# Interface mutations in a minibinder against an Oscillospiraceae immunity-domain protein

The starting design was a 70-residue helical minibinder modelled against the Immunity MXAN-0049 protein domain-containing protein from Oscillospiraceae. Its fourth helix lay along the target, supported by the second helix and the loop after the first.

Target sequence: MKLYQLWPDHAYRAFETKEKDEYKIFSFRGAPISDWTDVTLYPSMHRTEIGKETGDVLPVDISAVVVNERCFNIIKPYIQDAVQVLSAKSKKQKLFALNVTAVRDCLDCENSKLKHFSSSGRIMRIEKYAFHREMLSNAFIFKIPEEVHTHPYVTDGFKNLMEQNGIKGFKFVLVWQDE

Starting design: MTATEKIVALLFEDVPLTPTQKAIAEDAVRRGLYRIIGSDSEDVISEVILTEDDLQKLYSEALQAIQANQ

Here is the predicted structure of the unmutated complex.
Amino acid sequence: MKLYQLWPDHAYRAFETKEKDEYKIFSFRGAPISDWTDVTLYPSMHRTEIGKETGDVLPVDISAVVVNERCFNIIKPYIQDAVQVLSAKSKKQKLFALNVTAVRDCLDCENSKLKHFSSSGRIMRIEKYAFHREMLSNAFIFKIPEEVHTHPYVTDGFKNLMEQNGIKGFKFVLVWQDE
Amino acid sequence: MTATEKIVALLFEDVPLTPTQKAIAEDAVRRGLYRIIGSDSEDVISEVILTEDDLQKLYSEALQAIQANQ
Repeated sequence: MKLYQLWPDHAYRAFETKEKDEYKIFSFRGAPISDWTDVTLYPSMHRTEIGKETGDVLPVDISAVVVNERCFNIIKPYIQDAVQVLSAKSKKQKLFALNVTAVRDCLDCENSKLKHFSSSGRIMRIEKYAFHREMLSNAFIFKIPEEVHTHPYVTDGFKNLMEQNGIKGFKFVLVWQDE
Repeated sequence: MTATEKIVALLFEDVPLTPTQKAIAEDAVRRGLYRIIGSDSEDVISEVILTEDDLQKLYSEALQAIQANQ
């Protein structure tokens, strides 16, 4: 089993809400959202984004995974209760905001290399990863309690599924491999 | 140091960055701050109190920007 951080591929176009205040609804935190309303997304007009091709992944905030219908239909059989599926759109295209609610207490802190905030002792960054393999049974996509406001983690099963189907717009950063 | 530079110095304490990597991290942090607080003005940034969740997010974004430019 291999674990990866799930990132947007920066070669593909990022997306934005119309109003700055609206983007905060995409600040997902590993818990279900009860008051979601459908939101319209637009291609980013930031200078770094102009001219980029749109992929199957439509990044807004790193805590959220936003995908088109093609990508969603590929993922759907495997997500079960790991993800709350929320509605979004761009022009007439249906989009799917994936709120990863599967939070696994799987980081092996004793065997990881960690940097902490001096004030609280909370983890600021993880420099080397170790995981409790017993907490990863049937894992596909998840968050860890130490980092619920950032990227999710995915297995090699997720990565292989995306690559086999030619999904464009994800980047996979290897962080751990078991034996 | 600017407020942005101070944030990068905090996030990458004990991590040697080249001048190019530092510039990339600063740009990424400024972009991330724009999403979090709606401004990339140094005057506004210097007055905001960032949560530890915000700082974790900014670190992740800056690291990704550095890796994308390698």

Binder Glu52 and Asp53 paired with target Arg122, and binder Gln56 hydrogen-bonded to the target backbone. The far end of the fourth helix reached target Trp7 and His10, while binder Glu13 and Asp14 paired with target Lys115. All structures and binding outcomes were computed, and none was measured experimentally.

## Glu52Tyr/Asp53Leu

Introduced into the starting design, Glu52Tyr/Asp53Leu was neutral for predicted binding. Both salt bridges to target Arg122 disappeared, as did hydrogen bonds to Ser119, Ser120 and His149. The tyrosine still lay against target Phe117 and Arg122, and the leucine met Val148 and His149, so nonpolar contact may have compensated. The starting design remained the working design.

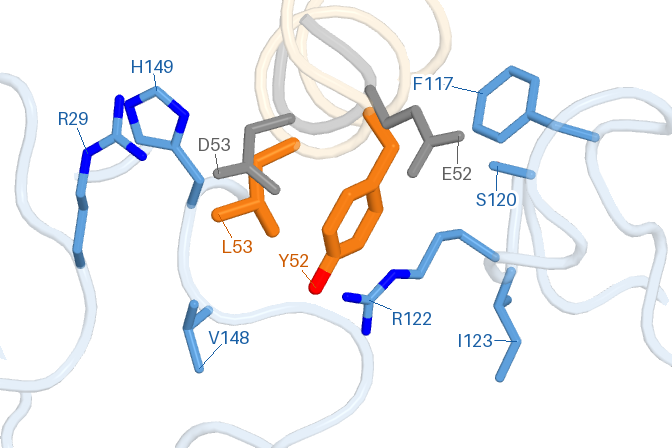
Glu52Tyr/Asp53Leu near target Phe117, Arg122 and His149, with old side chains gray, new ones orange and target residues blue. Only one of the repeated predictions is pictured each time, with dashes for its possible hydrogen bonds; a bond that most other predictions lack is treated as absent in the text.

## Tyr34Glu/Ser60Ala

The predicted affinity of Tyr34Glu/Ser60Ala came out ahead of the working design's. On the second helix, Glu34 replaced a hydrogen bond to target Lys20 with a salt bridge. On the fourth, Ala60 settled against target Thr150, which serine had only grazed. Charge pairing or alanine's preference for helices could have helped, and both mutations were carried forward.

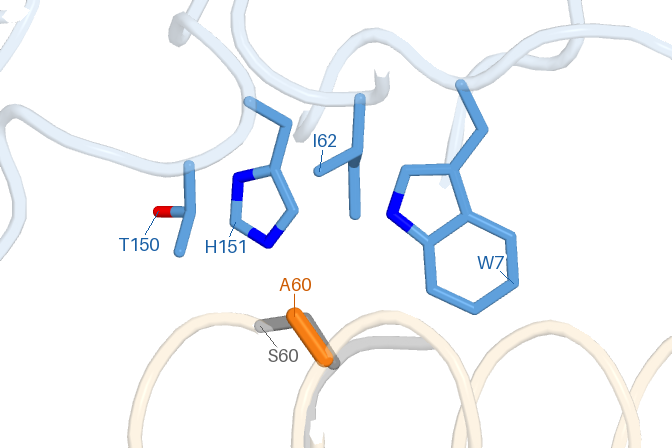
Ser60Ala among target Trp7, Ile62, Thr150 and His151.

## Phe12Gln/Arg31Lys

Modelled binding by Phe12Gln/Arg31Lys resembled that of the working design. Gln12 gave up a marginal contact with target Arg125, and Lys31 lost the arginine's contact with target His46. Neither original side chain appeared essential, and the variant was not kept.

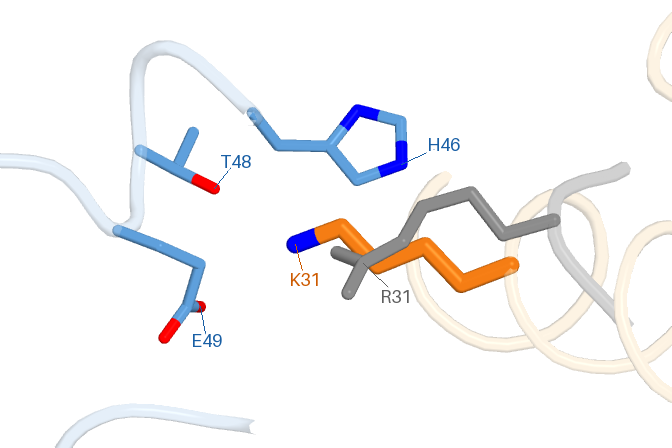
Arg31Lys beside target His46, Thr48 and Glu49.

## Leu63His/Ala68Asp

With Leu63His/Ala68Asp, computed binding rose. Near the end of the fourth helix, Asp68 exchanged alanine's contact with target His10 for a salt bridge to Lys171, while binder Ala60 and Glu61 gained contact with target Trp7. His63 had no stable target partner, making the new charge pair the likelier cause, although it was not tested alone. Both mutations joined the working design.

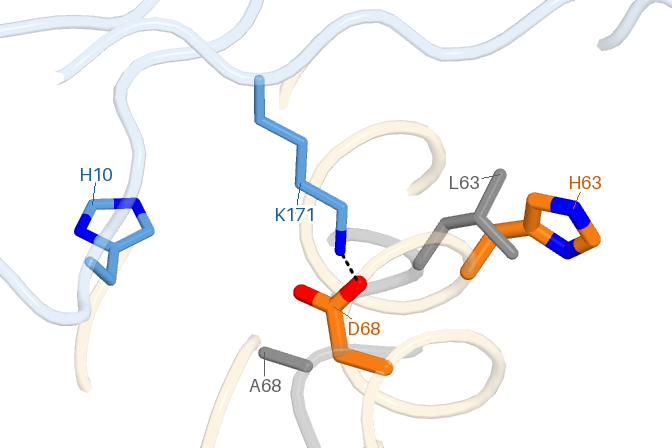
Leu63His/Ala68Asp with target His10 and Lys171.

## Glu34Val/Ala60Val

Glu34Val/Ala60Val was a large setback for predicted binding. The variant could not be placed reliably on the target, so its contacts were unknown. It removed the acid that had paired with target Lys20 and added bulk beside target Trp7. Valine also suits helices poorly, which may have contributed.

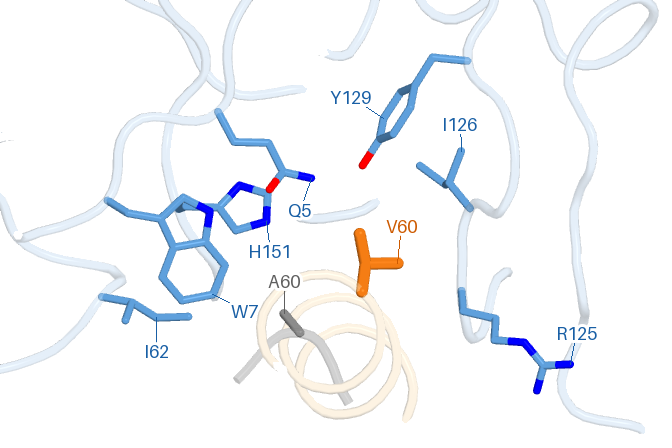
Ala60Val laid onto the earlier design's pose, near target Trp7, Ile62 and His151.

## Gln56Glu/Ala60Gly

In predicted affinity, Gln56Glu/Ala60Gly fell far behind the working design. Glu56 formed a salt bridge with target Arg122 but lost glutamine's hydrogen bonds to the backbone of Ile123 and Glu146, plausibly because a carboxylate lacks the amide's donor group. Gly60 retained little contact with target Trp7 and may also have loosened the helix.

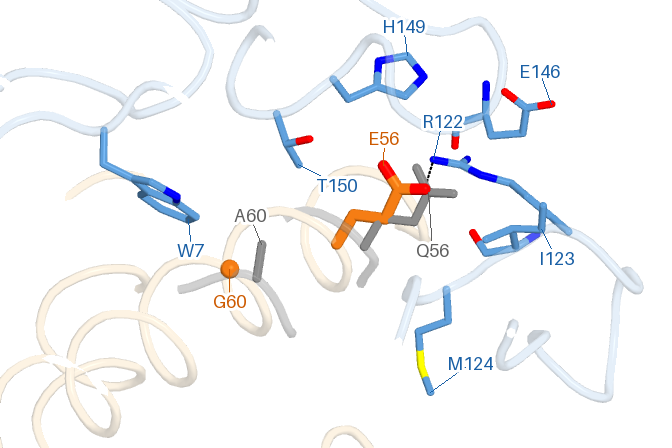
Gln56Glu/Ala60Gly with target Trp7, Arg122, Ile123 and Glu146.

## Glu52Tyr/Ala60Val

Modelled binding by Glu52Tyr/Ala60Val trailed that of the working design. Tyr52 kept a hydrogen bond to target Ser119 but lost the one to Ser120 and the Arg122 salt bridge. Val60 touched target Trp7 and Thr150. Because Tyr52 had been tolerated alongside Leu53, valine was a plausible cause, though the backgrounds differed.

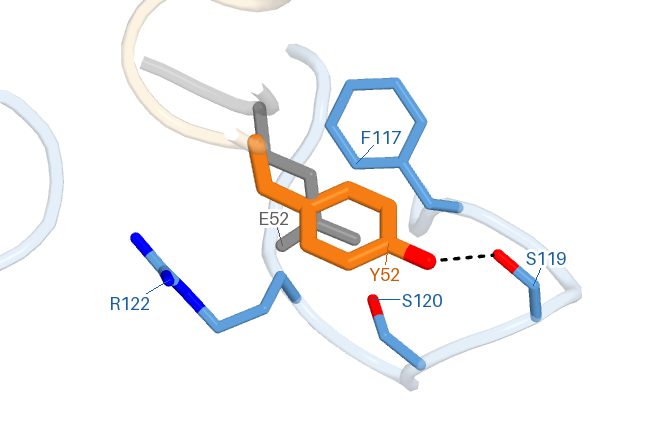
Glu52Tyr beside target Phe117, Ser119, Ser120 and Arg122.

## Arg35Trp/Gln56Phe

With Arg35Trp/Gln56Phe, computed binding dropped sharply. Trp35 rested on target Tyr23, as arginine had. Phe56 contacted target Ile123, Met124, Glu147 and Thr150, but its ring could not make glutamine's hydrogen bonds to the backbone. Added bulk apparently did not replace those polar links.

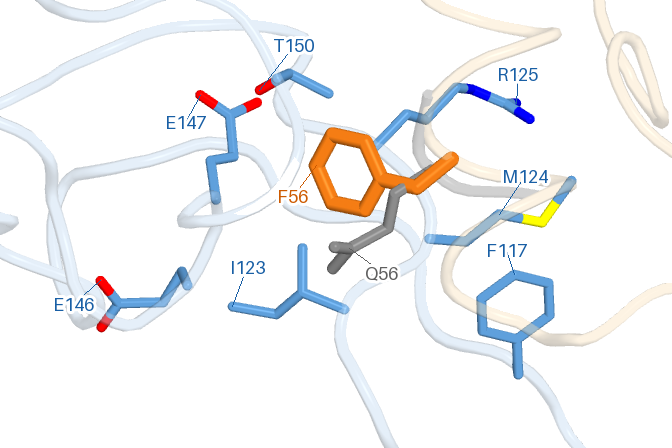
Gln56Phe among target Ile123, Met124, Glu146, Glu147 and Thr150.

## Glu52Phe/Asp53His

Glu52Phe/Asp53His set predicted binding back. The rings stayed against target Phe117 and His149, respectively, but the acids' hydrogen bonds and salt bridges were gone. Binder Gln56 also lost contact with target Phe117 and Met124. Since Glu52Tyr/Asp53Leu had shed the same polar bonds without penalty, these replacements may simply have compensated less well.

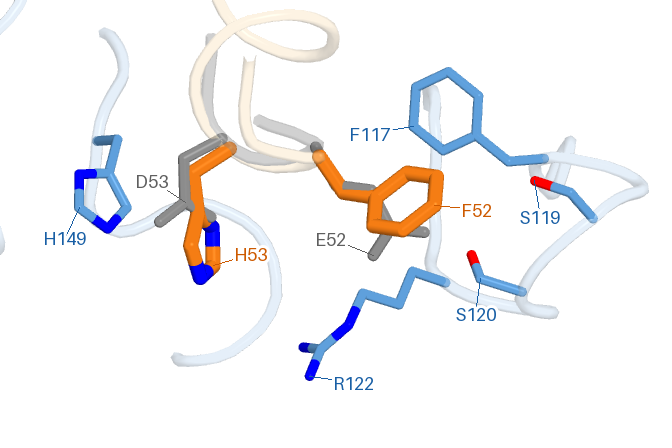
Glu52Phe/Asp53His near target Phe117, Arg122 and His149.

## Glu52Asn/Asp68Trp

The expected affinity of Glu52Asn/Asp68Trp came out behind the working design's. The shorter, uncharged Asn52 kept a hydrogen bond to target Ser120 but lost the Ser119 bond and the Arg122 salt bridge. Trp68 spread over target Trp7, His10 and Lys171 in place of a charge pair. Removing an acid from each end of the fourth helix probably outweighed the added contact.

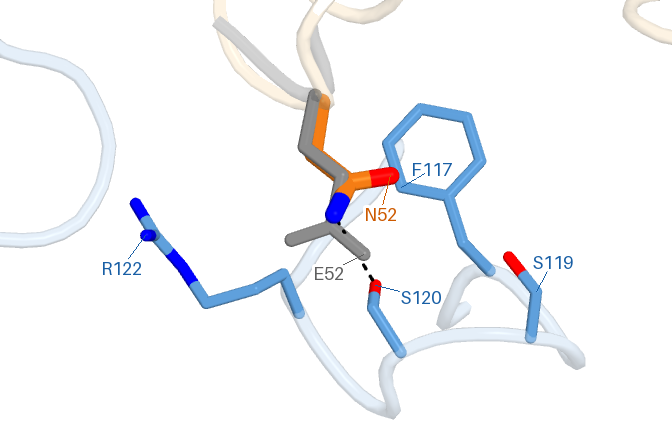
Glu52Asn with target Phe117, Ser119, Ser120 and Arg122.

## Glu61Trp/Asp68Ser

Predicted binding by Glu61Trp/Asp68Ser fell short of the working design's. Trp61 removed a negative charge near target Asp61 and stayed against Ile62, but lost contact with Trp7. Ser68 only brushed target Lys171. The result again suggested a role for the salt bridge made by binder Asp68, although the tryptophan could also have been responsible.

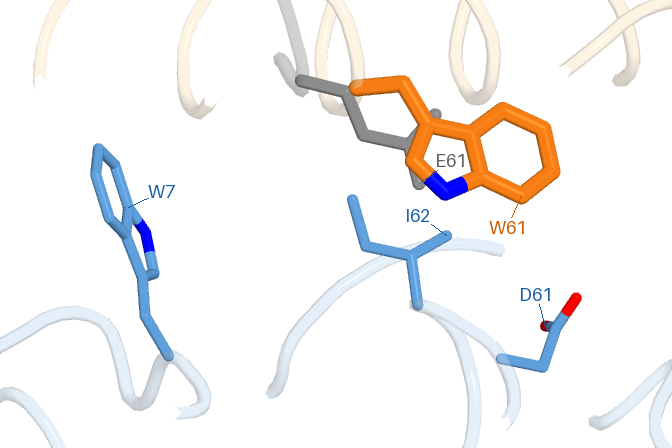
Glu61Trp beside target Trp7, Asp61 and Ile62.

## Phe12Trp/Arg35Ile

Computed binding dropped with Phe12Trp/Arg35Ile. The mutated residues' own contacts did not explain this, since Trp12 still skimmed target Arg125 and Ile35 still met target Tyr23. The effect may have been indirect: binder Glu34 lost its salt bridge to target Lys20, and binder Glu13 its backbone hydrogen bond to target Arg125.

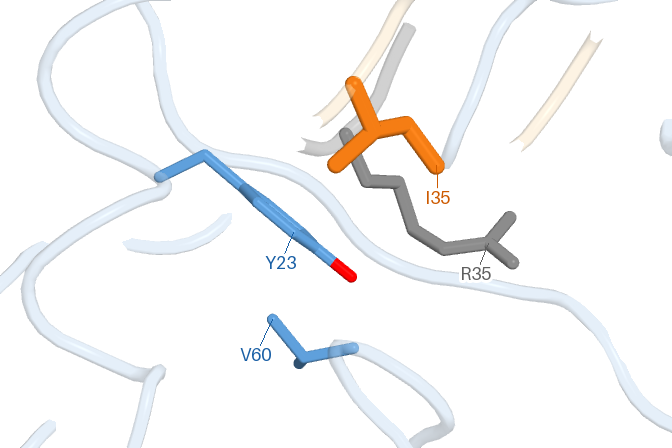
Arg35Ile near target Tyr23 and Val60.

## Phe12Tyr/Lys57Phe

Introducing Phe12Tyr/Lys57Phe was a setback for modelled binding. Tyr12 made no lasting target contact, where phenylalanine had made little. Phe57 lay against target Asp61, Ile62 and His149, but lysine's salt bridge to Asp61 was lost. Covering that carboxylate with a nonpolar ring was a likely cost.

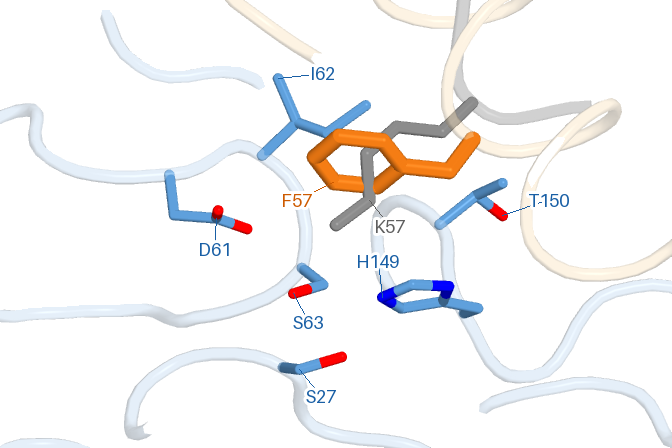
Lys57Phe among target Asp61, Ile62 and His149.

## Glu52Thr/Tyr59Glu

Set against the working design, Glu52Thr/Tyr59Glu came out behind in predicted affinity. Thr52 still touched target Phe117 and Arg122 but made none of glutamate's polar bonds. Glu59 gained a salt bridge to target Arg125, while binder Leu11 and Glu13 lost their backbone hydrogen bonds to that arginine. The new pair apparently did not offset the combined losses.

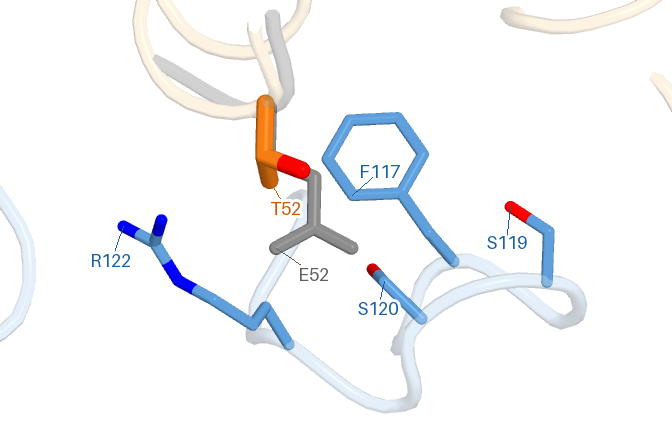
Glu52Thr beside target Phe117, Ser119, Ser120 and Arg122.

## Gln56Trp/Glu61Trp

Modelled binding by Gln56Trp/Glu61Trp trailed the working design's by a wide margin. Trp56 made broad contact and hydrogen-bonded to target Glu147, but the bonds to the backbone of Ile123 and Glu146 were lost. Trp61 kept contact with target Trp7 and Ile62. As before, a large decline accompanied the removal of binder Gln56, suggesting that its amide was an anchor.

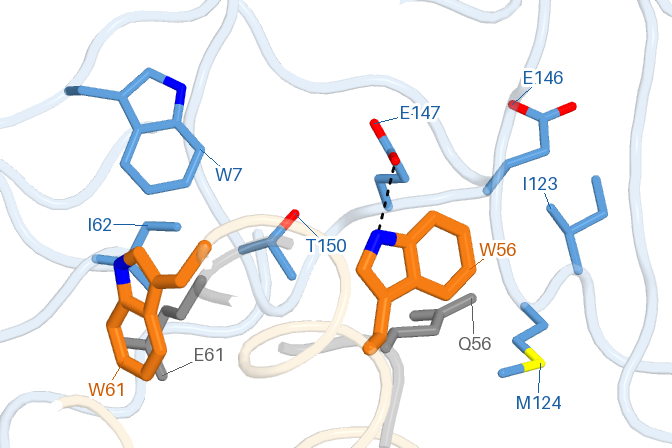
Gln56Trp/Glu61Trp with target Trp7, Ile62, Ile123, Glu146 and Glu147.

## Glu34Leu/Ile36Tyr

With Glu34Leu/Ile36Tyr, computed binding held steady. Leu34 gave up the salt bridge to target Lys20, while Tyr36 reached target Tyr23 from a position that had scarcely been engaged. Either the aromatic contact compensated or the bridge contributed little. The variant was not adopted.

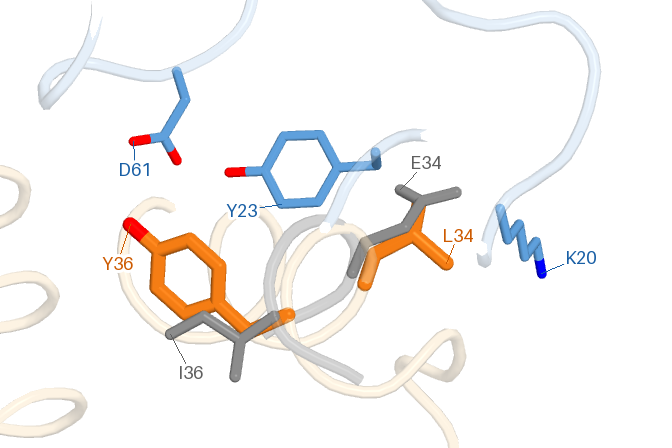
Glu34Leu/Ile36Tyr near target Lys20, Tyr23 and Asp61.

## Asp14Gln/Glu61Ile

Asp14Gln/Glu61Ile was a neutral change for predicted binding. In the binder loop, Gln14 lost the salt bridge to target Lys115. Ile61 kept contact with target Ile62, lost Trp7 and removed the like charge near Asp61. These effects may have been small or may have cancelled, and the working design was unchanged.

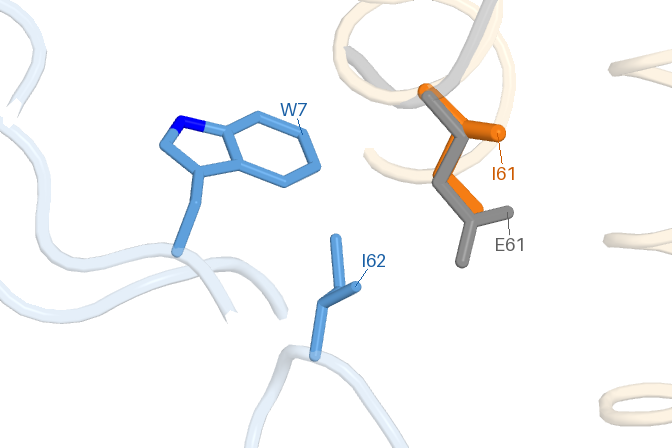
Glu61Ile beside target Trp7 and Ile62.

## Tyr34Glu/Ser60Ala/Leu63His/Ala68Asp

The best design overall carried Tyr34Glu/Ser60Ala/Leu63His/Ala68Asp. It was predicted to bind far better than the starting design, with a confidently modelled interface.

Final design: MTATEKIVALLFEDVPLTPTQKAIAEDAVRRGLERIIGSDSEDVISEVILTEDDLQKLYAEAHQAIQDNQ

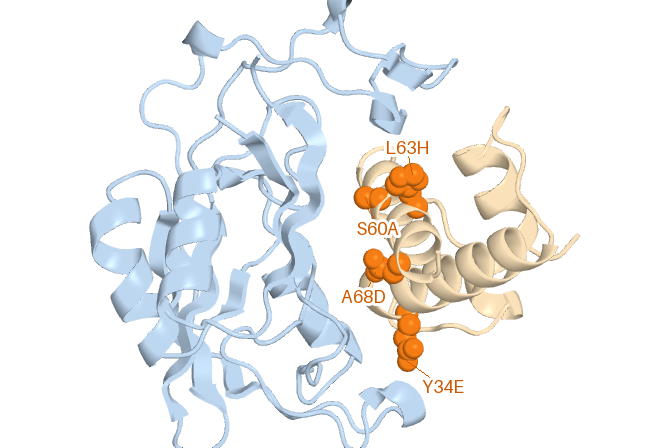
The final complex, with the target pale blue, the binder pale orange and side chains that differ from the start as orange spheres.

The predictions favored an interface carried by the binder's fourth helix, though mutations came in pairs and individual roles remained inferences. The clearest preference was for glutamine at position 56, bonded to the backbone of target Ile123 and Glu146. Also favored were Lys57 opposite target Asp61, a small alanine at 60 against target Trp7, and Asp68 opposite target Lys171. Glu52 and Asp53 were the safest partners for target Arg122 and its neighbors, although a tyrosine and leucine pair was tolerated. Glu34 suited target Lys20 but was replaceable by leucine when Tyr36 was present.

The predictions disfavored acidic or aromatic residues at binder position 56, valine or glycine at 60, tryptophan at 61, and nonpolar replacements for Arg35 or Lys57. Across these variants, well-placed hydrogen bonds and complementary charges generally fared better than larger nonpolar side chains.